# Redesigning a nanobody against a Prevotella DUF3127 protein

The target was a DUF3127 domain-containing protein from Prevotella.

Target sequence (possibly a single domain): MNNIFKITGLGEIRQYTNQKGITSHCRDIQLQQLGGKFADRFTSTLFDAEAERELEVGALVAAQLYFYTTEYNDKVFQNVSISEIQTIN

Starting nanobody, numbered sequentially along the chain: QVQLVESGGGLVQAGGSLRLSCAASGFTESILETHWYRQAPGKEREWVAAINFLFNTTHYADSVKGRFTISRDNAKNTVYLQMNSLKPEDTAVYYCNVIARRRHYGPYHYWGQGTQVTVSS

Computed backbone of the complex, before any changes:
């Protein structure tokens, strides 16, 4: 899903250990579709250099979203991944 | 090329222990989660345990809680499954499943070829 979104939430920048064993950064983000009577909201996580970008709640971004599932025990969870994100200037 | 290699399976008596390894190589994007599944002959694949790389949280199926421990060696890009107090019911092929981001695409589930665990009574 490629669309224009409004940033409606940003978490704290926090550390995590990536797949190479290197300490890096991540940040939770909430996006809302523009337009539409019942605009949907999506929550996801930014990683590495994307987590450190100067982003503000209320800013507009162009983002590419993908949906994937994970399973814990006998329950399946729907998740959102952001593959690309850019501010609109 | 992305590769996942499970190892550490074998034959063990009930009450014994094994440690499985899932060595990952060739990943250029973030790994999100690693899961262990198992499949006994004639049965559906069963979820066993998971580790989330962002939060370092671990999760276990009820049937293995208290006996199995999933862990991660960040320096070696390897995930382990320590299996203690093994039972004949734990006999299965064990698979690691890595969920990782791909550039310009959605996350993907990568699977290893599996390692056999056999627990004799």
């Amino acid at each position: 899903m490629n669309n224009i979104f409004k940033i409606t939430g940003l978490g704290e920048i926090r550390q995590y250990t990536n797949q190479k064993g290197i300490t890096s950064h991540c940040r939770d983000i909430q996006l809302q579709q523009l337009g539409g009577k019942f605009a949907d909201r999506f929550t996801s996580t930014l990683f590495d250099a994307e987590a450190e970008r100067e982003l503000e709640v209320g800013a507009l971004v162009a983002a590419q979203l993908y949906f994937y599932t994970t399973e814990y025990n006998d329950k399946v969870f729907q998740n959102v991944s952001i593959s690309e994100i850019q501010t609109i200037n | 090329q992305v590769q996942l290699v499970e190892s550490g399976g074998g034959l063990v008596q009930a009450g014994g222990s094994l440690r499985l390894s899932c060595a990952a190589s060739g990943f250029t994007e973030s790994i999100l989660e690693t899961h262990w599944y198992r499949q006994a002959p004639g049965k559906e694949r069963e979820w066993v345990a998971a580790i989330n790389f962002l939060f370092n949280t671990t999760h276990y199926a009820d049937s293995v809680k208290g006996r199995f421990t999933i862990s991660r060696d960040n320096a070696k890009n390897t995930v382990y499954l320590q299996m203690n107090s093994l039972k004949p019911e734990d006999t299965a092929v064990y698979y690691c499943n890595v969920i990782a981001r791909r550039r310009h695409y959605g996350p993907y589930h990568y699977w290893g070829q599996g390692t056999q665990v056999t627990v004799s009574s």

All structures and binding changes here are computational predictions, not experimental observations.

## Round 1: P107V

Replacing P107 with valine, in the nanobody's CDR3 loop, weakened predicted binding. The proline had rested against target Y68 and S81, whereas the variant could not be placed reliably. Proline's rigid ring may have helped shape the loop. The starting sequence remained the working design.

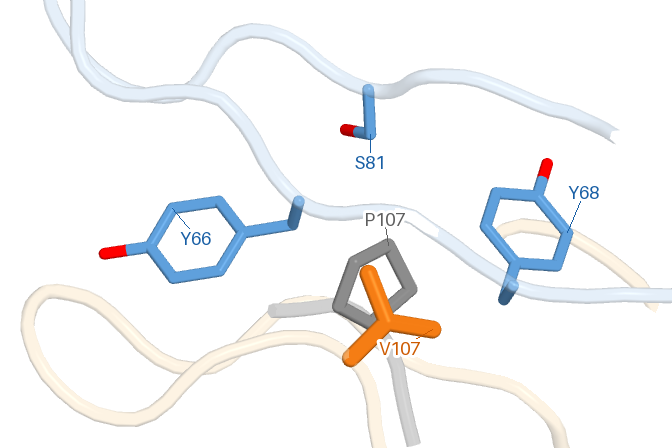
P107V near target Y66, Y68 and S81, with the old side chain gray, the new one orange and target residues blue. Here and below, any dashes link polar atoms that lie close in one sampled model; some don't hold up in repeat predictions, and the text doesn't count them.

## Round 2: Y105R and H109R

Together, Y105R and H109R in CDR3 made predicted binding much stronger, and both entered the working design. Position 105 still only grazed the target, and R109 kept histidine's hydrogen bond to the target's T69 backbone. The gains lay elsewhere, including a salt bridge from nanobody R103 to target E50. Neither replacement could be credited alone.

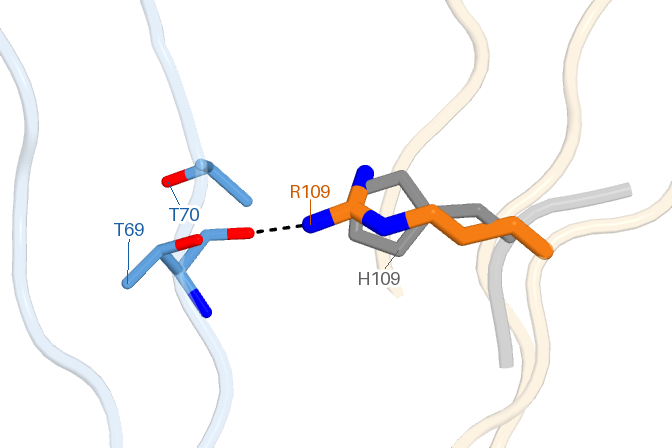
H109R beside target T69 and T70.

## Round 3: H104G

Predicted binding was much weaker with H104G in CDR3. Histidine had hydrogen-bonded to target E84 and, through its backbone, to Y66, while glycine merely brushed S83. Glycine's flexibility may have loosened the loop enough to cost even the backbone bond.

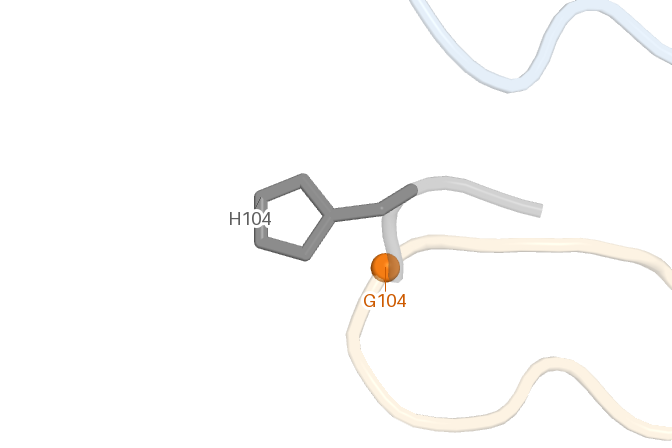
H104G, with the old binder overlaid on the new pose and no target residue near enough to draw.

## Round 4: P107V

Tried on the updated working design, P107V made predicted binding much weaker. Valine kept contact with target Y68 but traded S81 for Y66. The nanobody shifted, and its CDR1 loop lost contacts with target Y16 and Q19, again suggesting a structural role for proline.

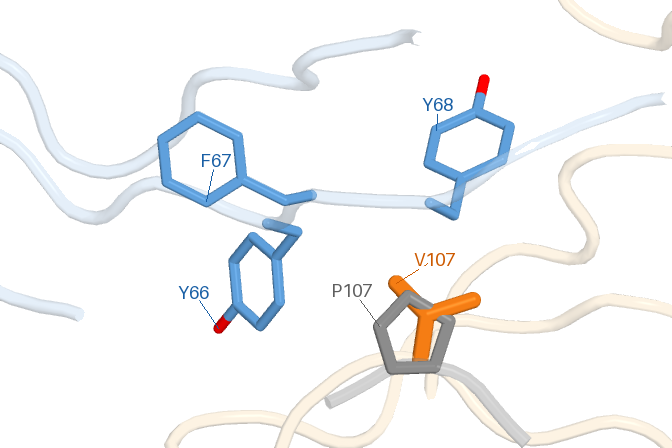
P107V near target Y66, F67 and Y68, with the old binder overlaid on the new pose.

## Round 5: L32P

In CDR1, L32P sharply weakened predicted binding. Leucine had nestled against target F47 and Y68, but proline scarcely reached F47. This aromatic patch probably needed a longer side chain.

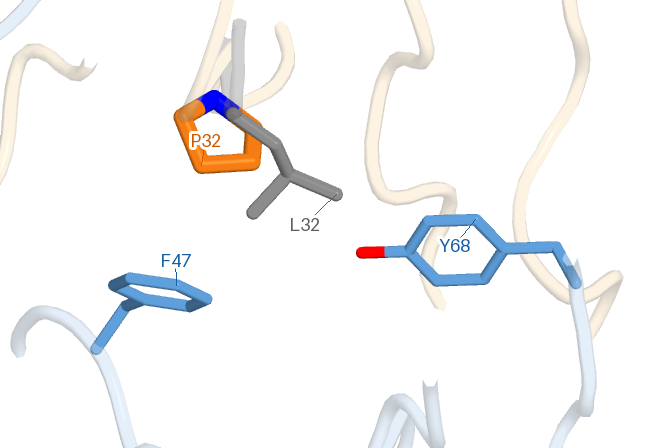
L32P beside target F47 and Y68.

## Round 6: R101Y and G106P

The CDR3 pair R101Y and G106P gave weaker predicted binding. Proline sat closer against target Y66 than glycine had. Tyrosine kept contacts with target F47 and I82, but lost arginine's salt bridge to E50 and hydrogen bond to the S83 backbone. Those losses may have outweighed the added packing, though the two effects were not separated.

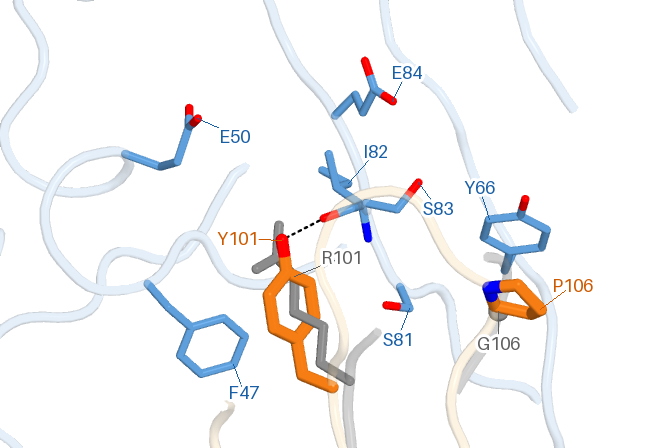
R101Y and G106P among target F47, E50, Y66 and S81 through E84.

## Round 7: R102N

With R102N in CDR3, predicted binding became much weaker. Both side chains only skimmed target S83, so local contacts did not explain the result, although contacts with target T17 and N73 disappeared elsewhere.

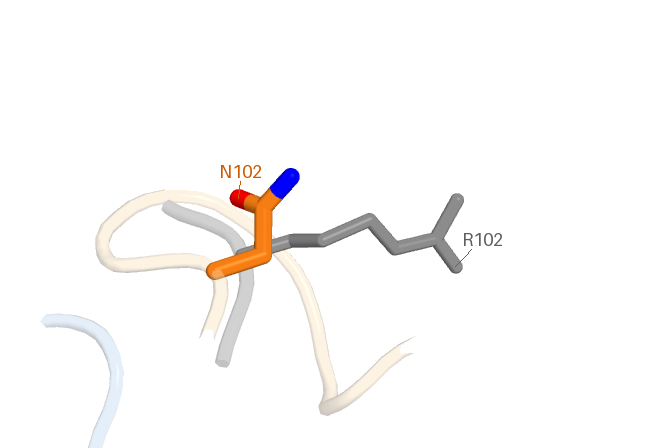
R102N, with no target residue close enough to show.

## Round 8: E33L

E33L in CDR1 left predicted binding weaker. Leucine preserved the packing against target T70 but could not supply glutamate's hydrogen bond to Y72. New bonds from other nanobody residues to target E71 apparently did not compensate.

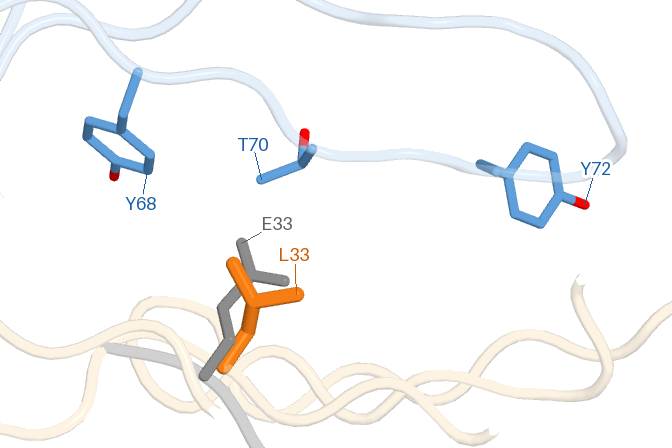
E33L near target Y68, T70 and Y72.

## Round 9: L54D

The CDR2 replacement L54D made predicted binding much weaker. Leucine had lain against target T45 and F47, with its backbone bonded to R14. The variant had no dependable pose, plausibly because burying a charge on that largely nonpolar patch is costly.

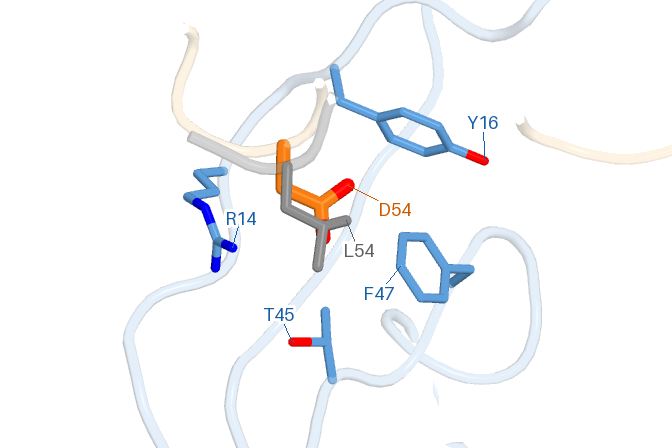
L54D near target R14, Y16, T45 and F47.

## Round 10: L54I

At the same position, L54I strengthened predicted binding and joined the working design. Isoleucine retained leucine's contacts with target R14, T45 and F47, while nanobody R101 gained packing against target S83. Its different branching may have fitted better, but the contacts offered no clear explanation.

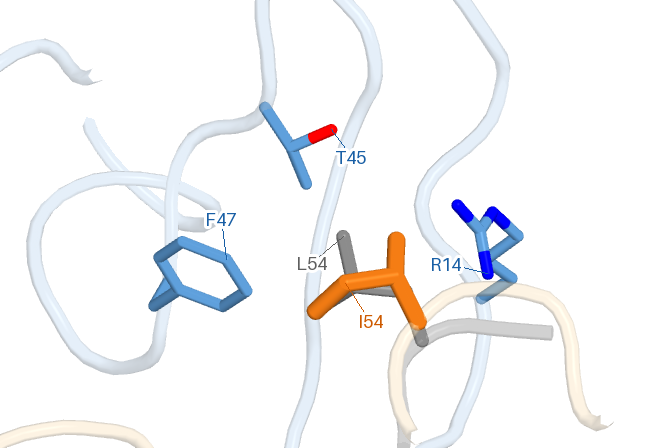
L54I near target R14, T45 and F47.

## Round 11: F27Y and R102L

Combining F27Y in CDR1 with R102L in CDR3 produced much weaker predicted binding. F27 had leaned on target Q19, and R102 had hardly touched S83. The variant could not be positioned with confidence, and either replacement might have been responsible.

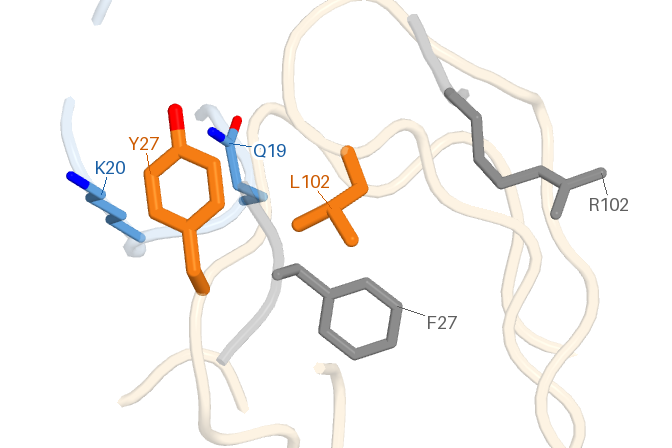
F27Y and R102L, overlaid on the earlier pose, with target Q19 and K20.

## Round 12: R101Y and G106P

R101Y and G106P returned, now alongside I54, and predicted binding was much weaker. Tyrosine packed against target F47, I82 and S83, and proline against Y66, but position 101 again lost its salt bridge to target E50. Packing seemed a poor substitute for that charge pairing.

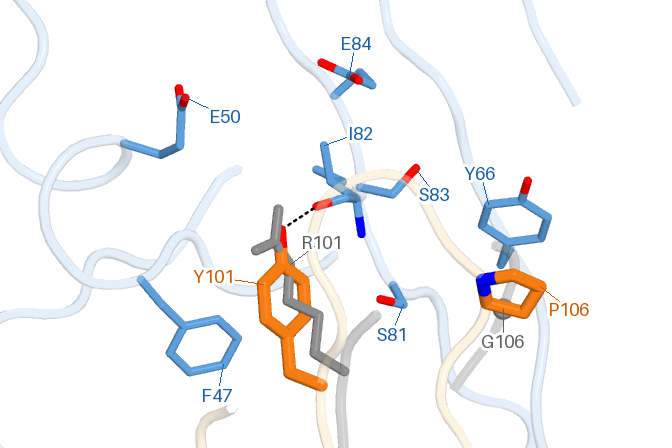
R101Y and G106P with target F47, E50, Y66 and S81 through E84.

## Round 13: L32Y

Predicted binding grew stronger with L32Y in CDR1, which was carried forward. Tyrosine kept leucine's contacts with target F47 and Y68, and added packing and a hydrogen bond to S81. A ring tipped with a hydroxyl likely suited this aromatic patch with its polar edge.

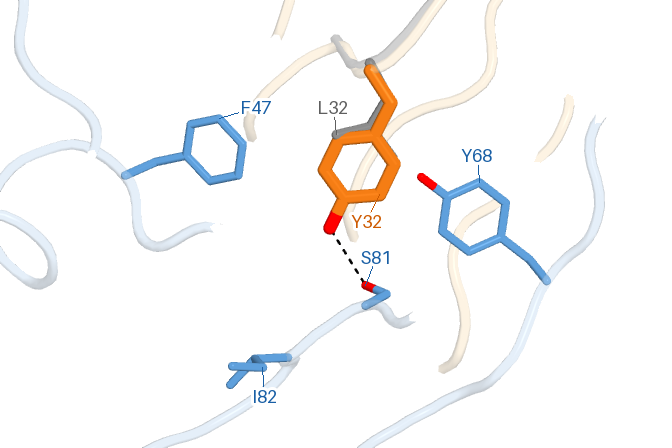
L32Y among target F47, Y68, S81 and I82.

## Round 14: N52V

In CDR2, N52V greatly weakened predicted binding. Neither side chain did more than brush target Y72. However, hydrogen bonds from nanobody E33 to target T70 and nanobody I54 to target R14 vanished, hinting that asparagine supported its neighbors.

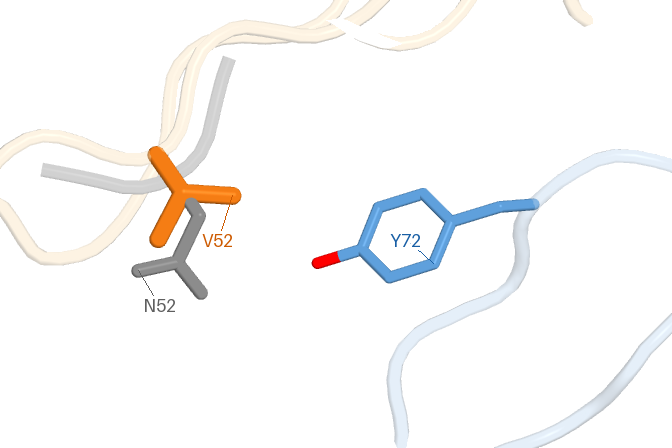
N52V beside target Y72.

## Round 15: R101Q

R101Q alone made predicted binding much weaker. Arginine had reached from CDR3 to target E50 and the I82 and S83 backbones, whereas the shorter, neutral glutamine only grazed S81 and S83. Nanobody R103 also lost its bridge to target E50, suggesting that R101 anchored a wider network.

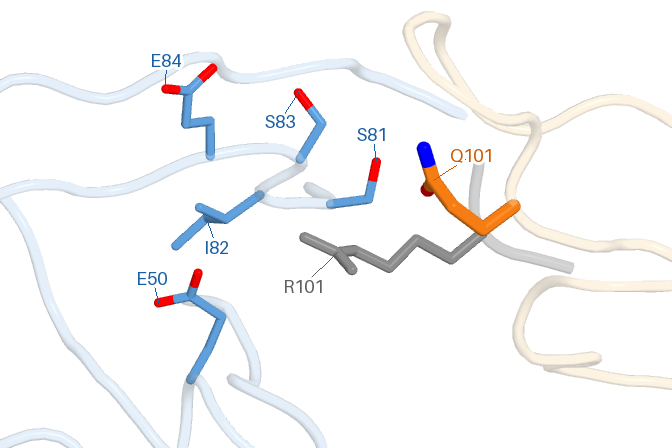
R101Q near target E50 and S81 through E84.

## Round 16: T28W

After T28W in CDR1, predicted binding was much weaker. Threonine's backbone had hydrogen-bonded to target Q19, and no reliable pose emerged with tryptophan. Its bulk may have disturbed the loop.

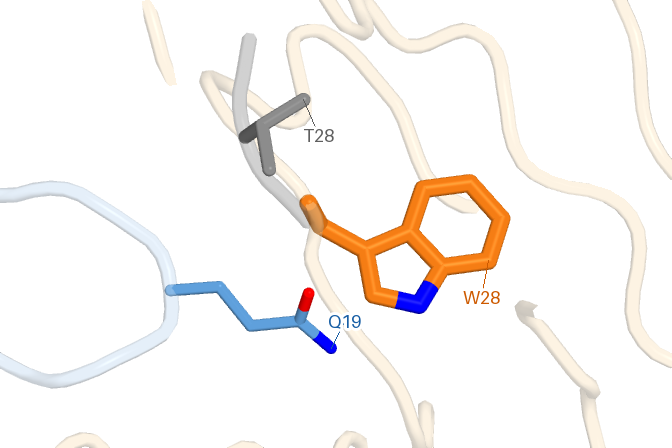
T28W beside target Q19.

## Round 17: R109V

The CDR3 replacement R109V led to much weaker predicted binding, with the pose left uncertain. Both histidine and arginine here had hydrogen-bonded to the target's T69 backbone. Valine's short, nonpolar side chain cannot do so, which may explain the loss.

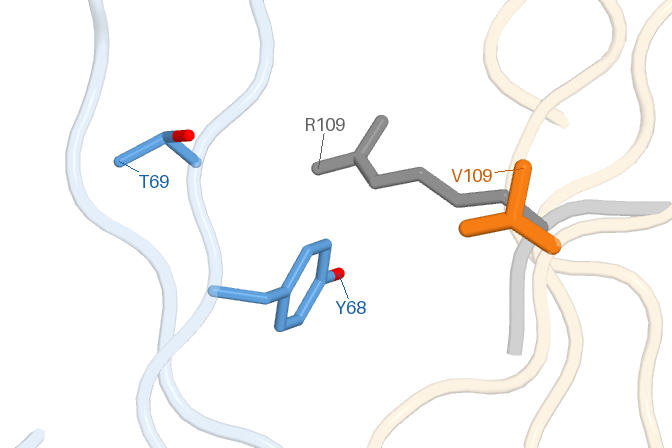
R109V, overlaid on the earlier pose, near target Y68 and T69.

## Round 18: R101L and R105M

Predicted binding was much weaker with R101L and R105M in CDR3, and no trustworthy pose resulted. R101 had bonded to target E50, I82 and S83, while R105 had made only glancing contact. Losing R101 was the likelier cause given round 15, though R105M was never tested alone.

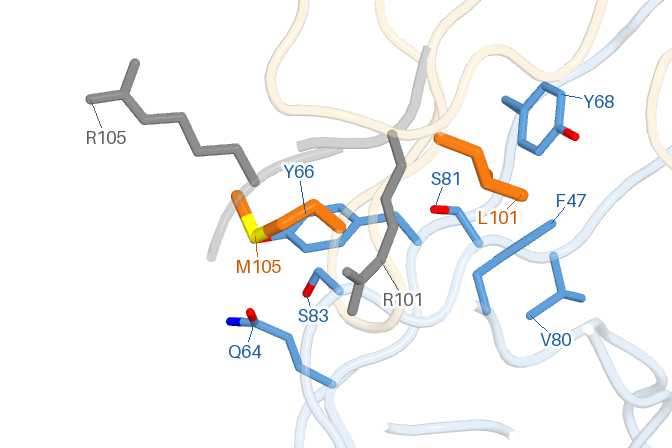
R101L and R105M, overlaid on the earlier pose, with target residues including F47, Q64, Y66 and S83.

## What the predictions favor

The best design was that of round 13. It carried L32Y, L54I, Y105R and H109R, and its predicted binding was much stronger than the starting nanobody's, with a confidently modelled interface.

Final sequence: QVQLVESGGGLVQAGGSLRLSCAASGFTESIYETHWYRQAPGKEREWVAAINFIFNTTHYADSVKGRFTISRDNAKNTVYLQMNSLKPEDTAVYYCNVIARRRHRGPYRYWGQGTQVTVSS

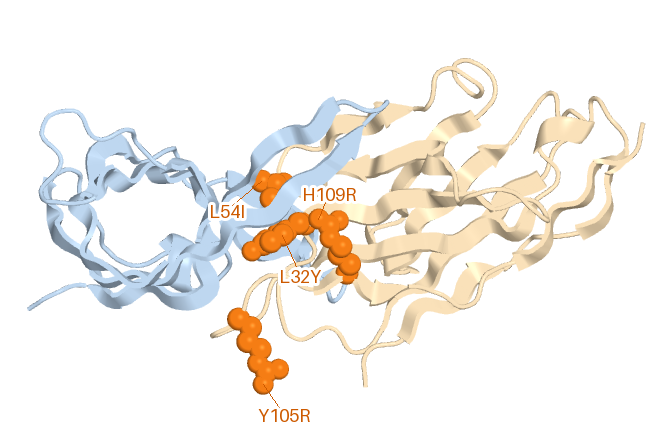
The final complex, with the target pale blue, the nanobody pale orange and the replaced side chains as orange spheres.

On the target surface formed by T45, F47 and Y68, the predictions favor hydrophobic or aromatic partners: isoleucine at nanobody position 54, proline at 107, and tyrosine at 32, which also bonds to target S81. Near the target's acidic E50 and E84, they favor arginine at 101 and histidine at 104, with nanobody R103 adding salt bridges to both. They also favor hydrogen-bonding side chains at 33, facing target T70 and Y72, and at 109, facing the T69 backbone.

The predictions argue against aspartate at nanobody position 54, proline at 32, glycine at 104, tryptophan at 28 and neutral residues at 101. They also favor keeping N52 and R102, which hardly met the target yet were costly to replace.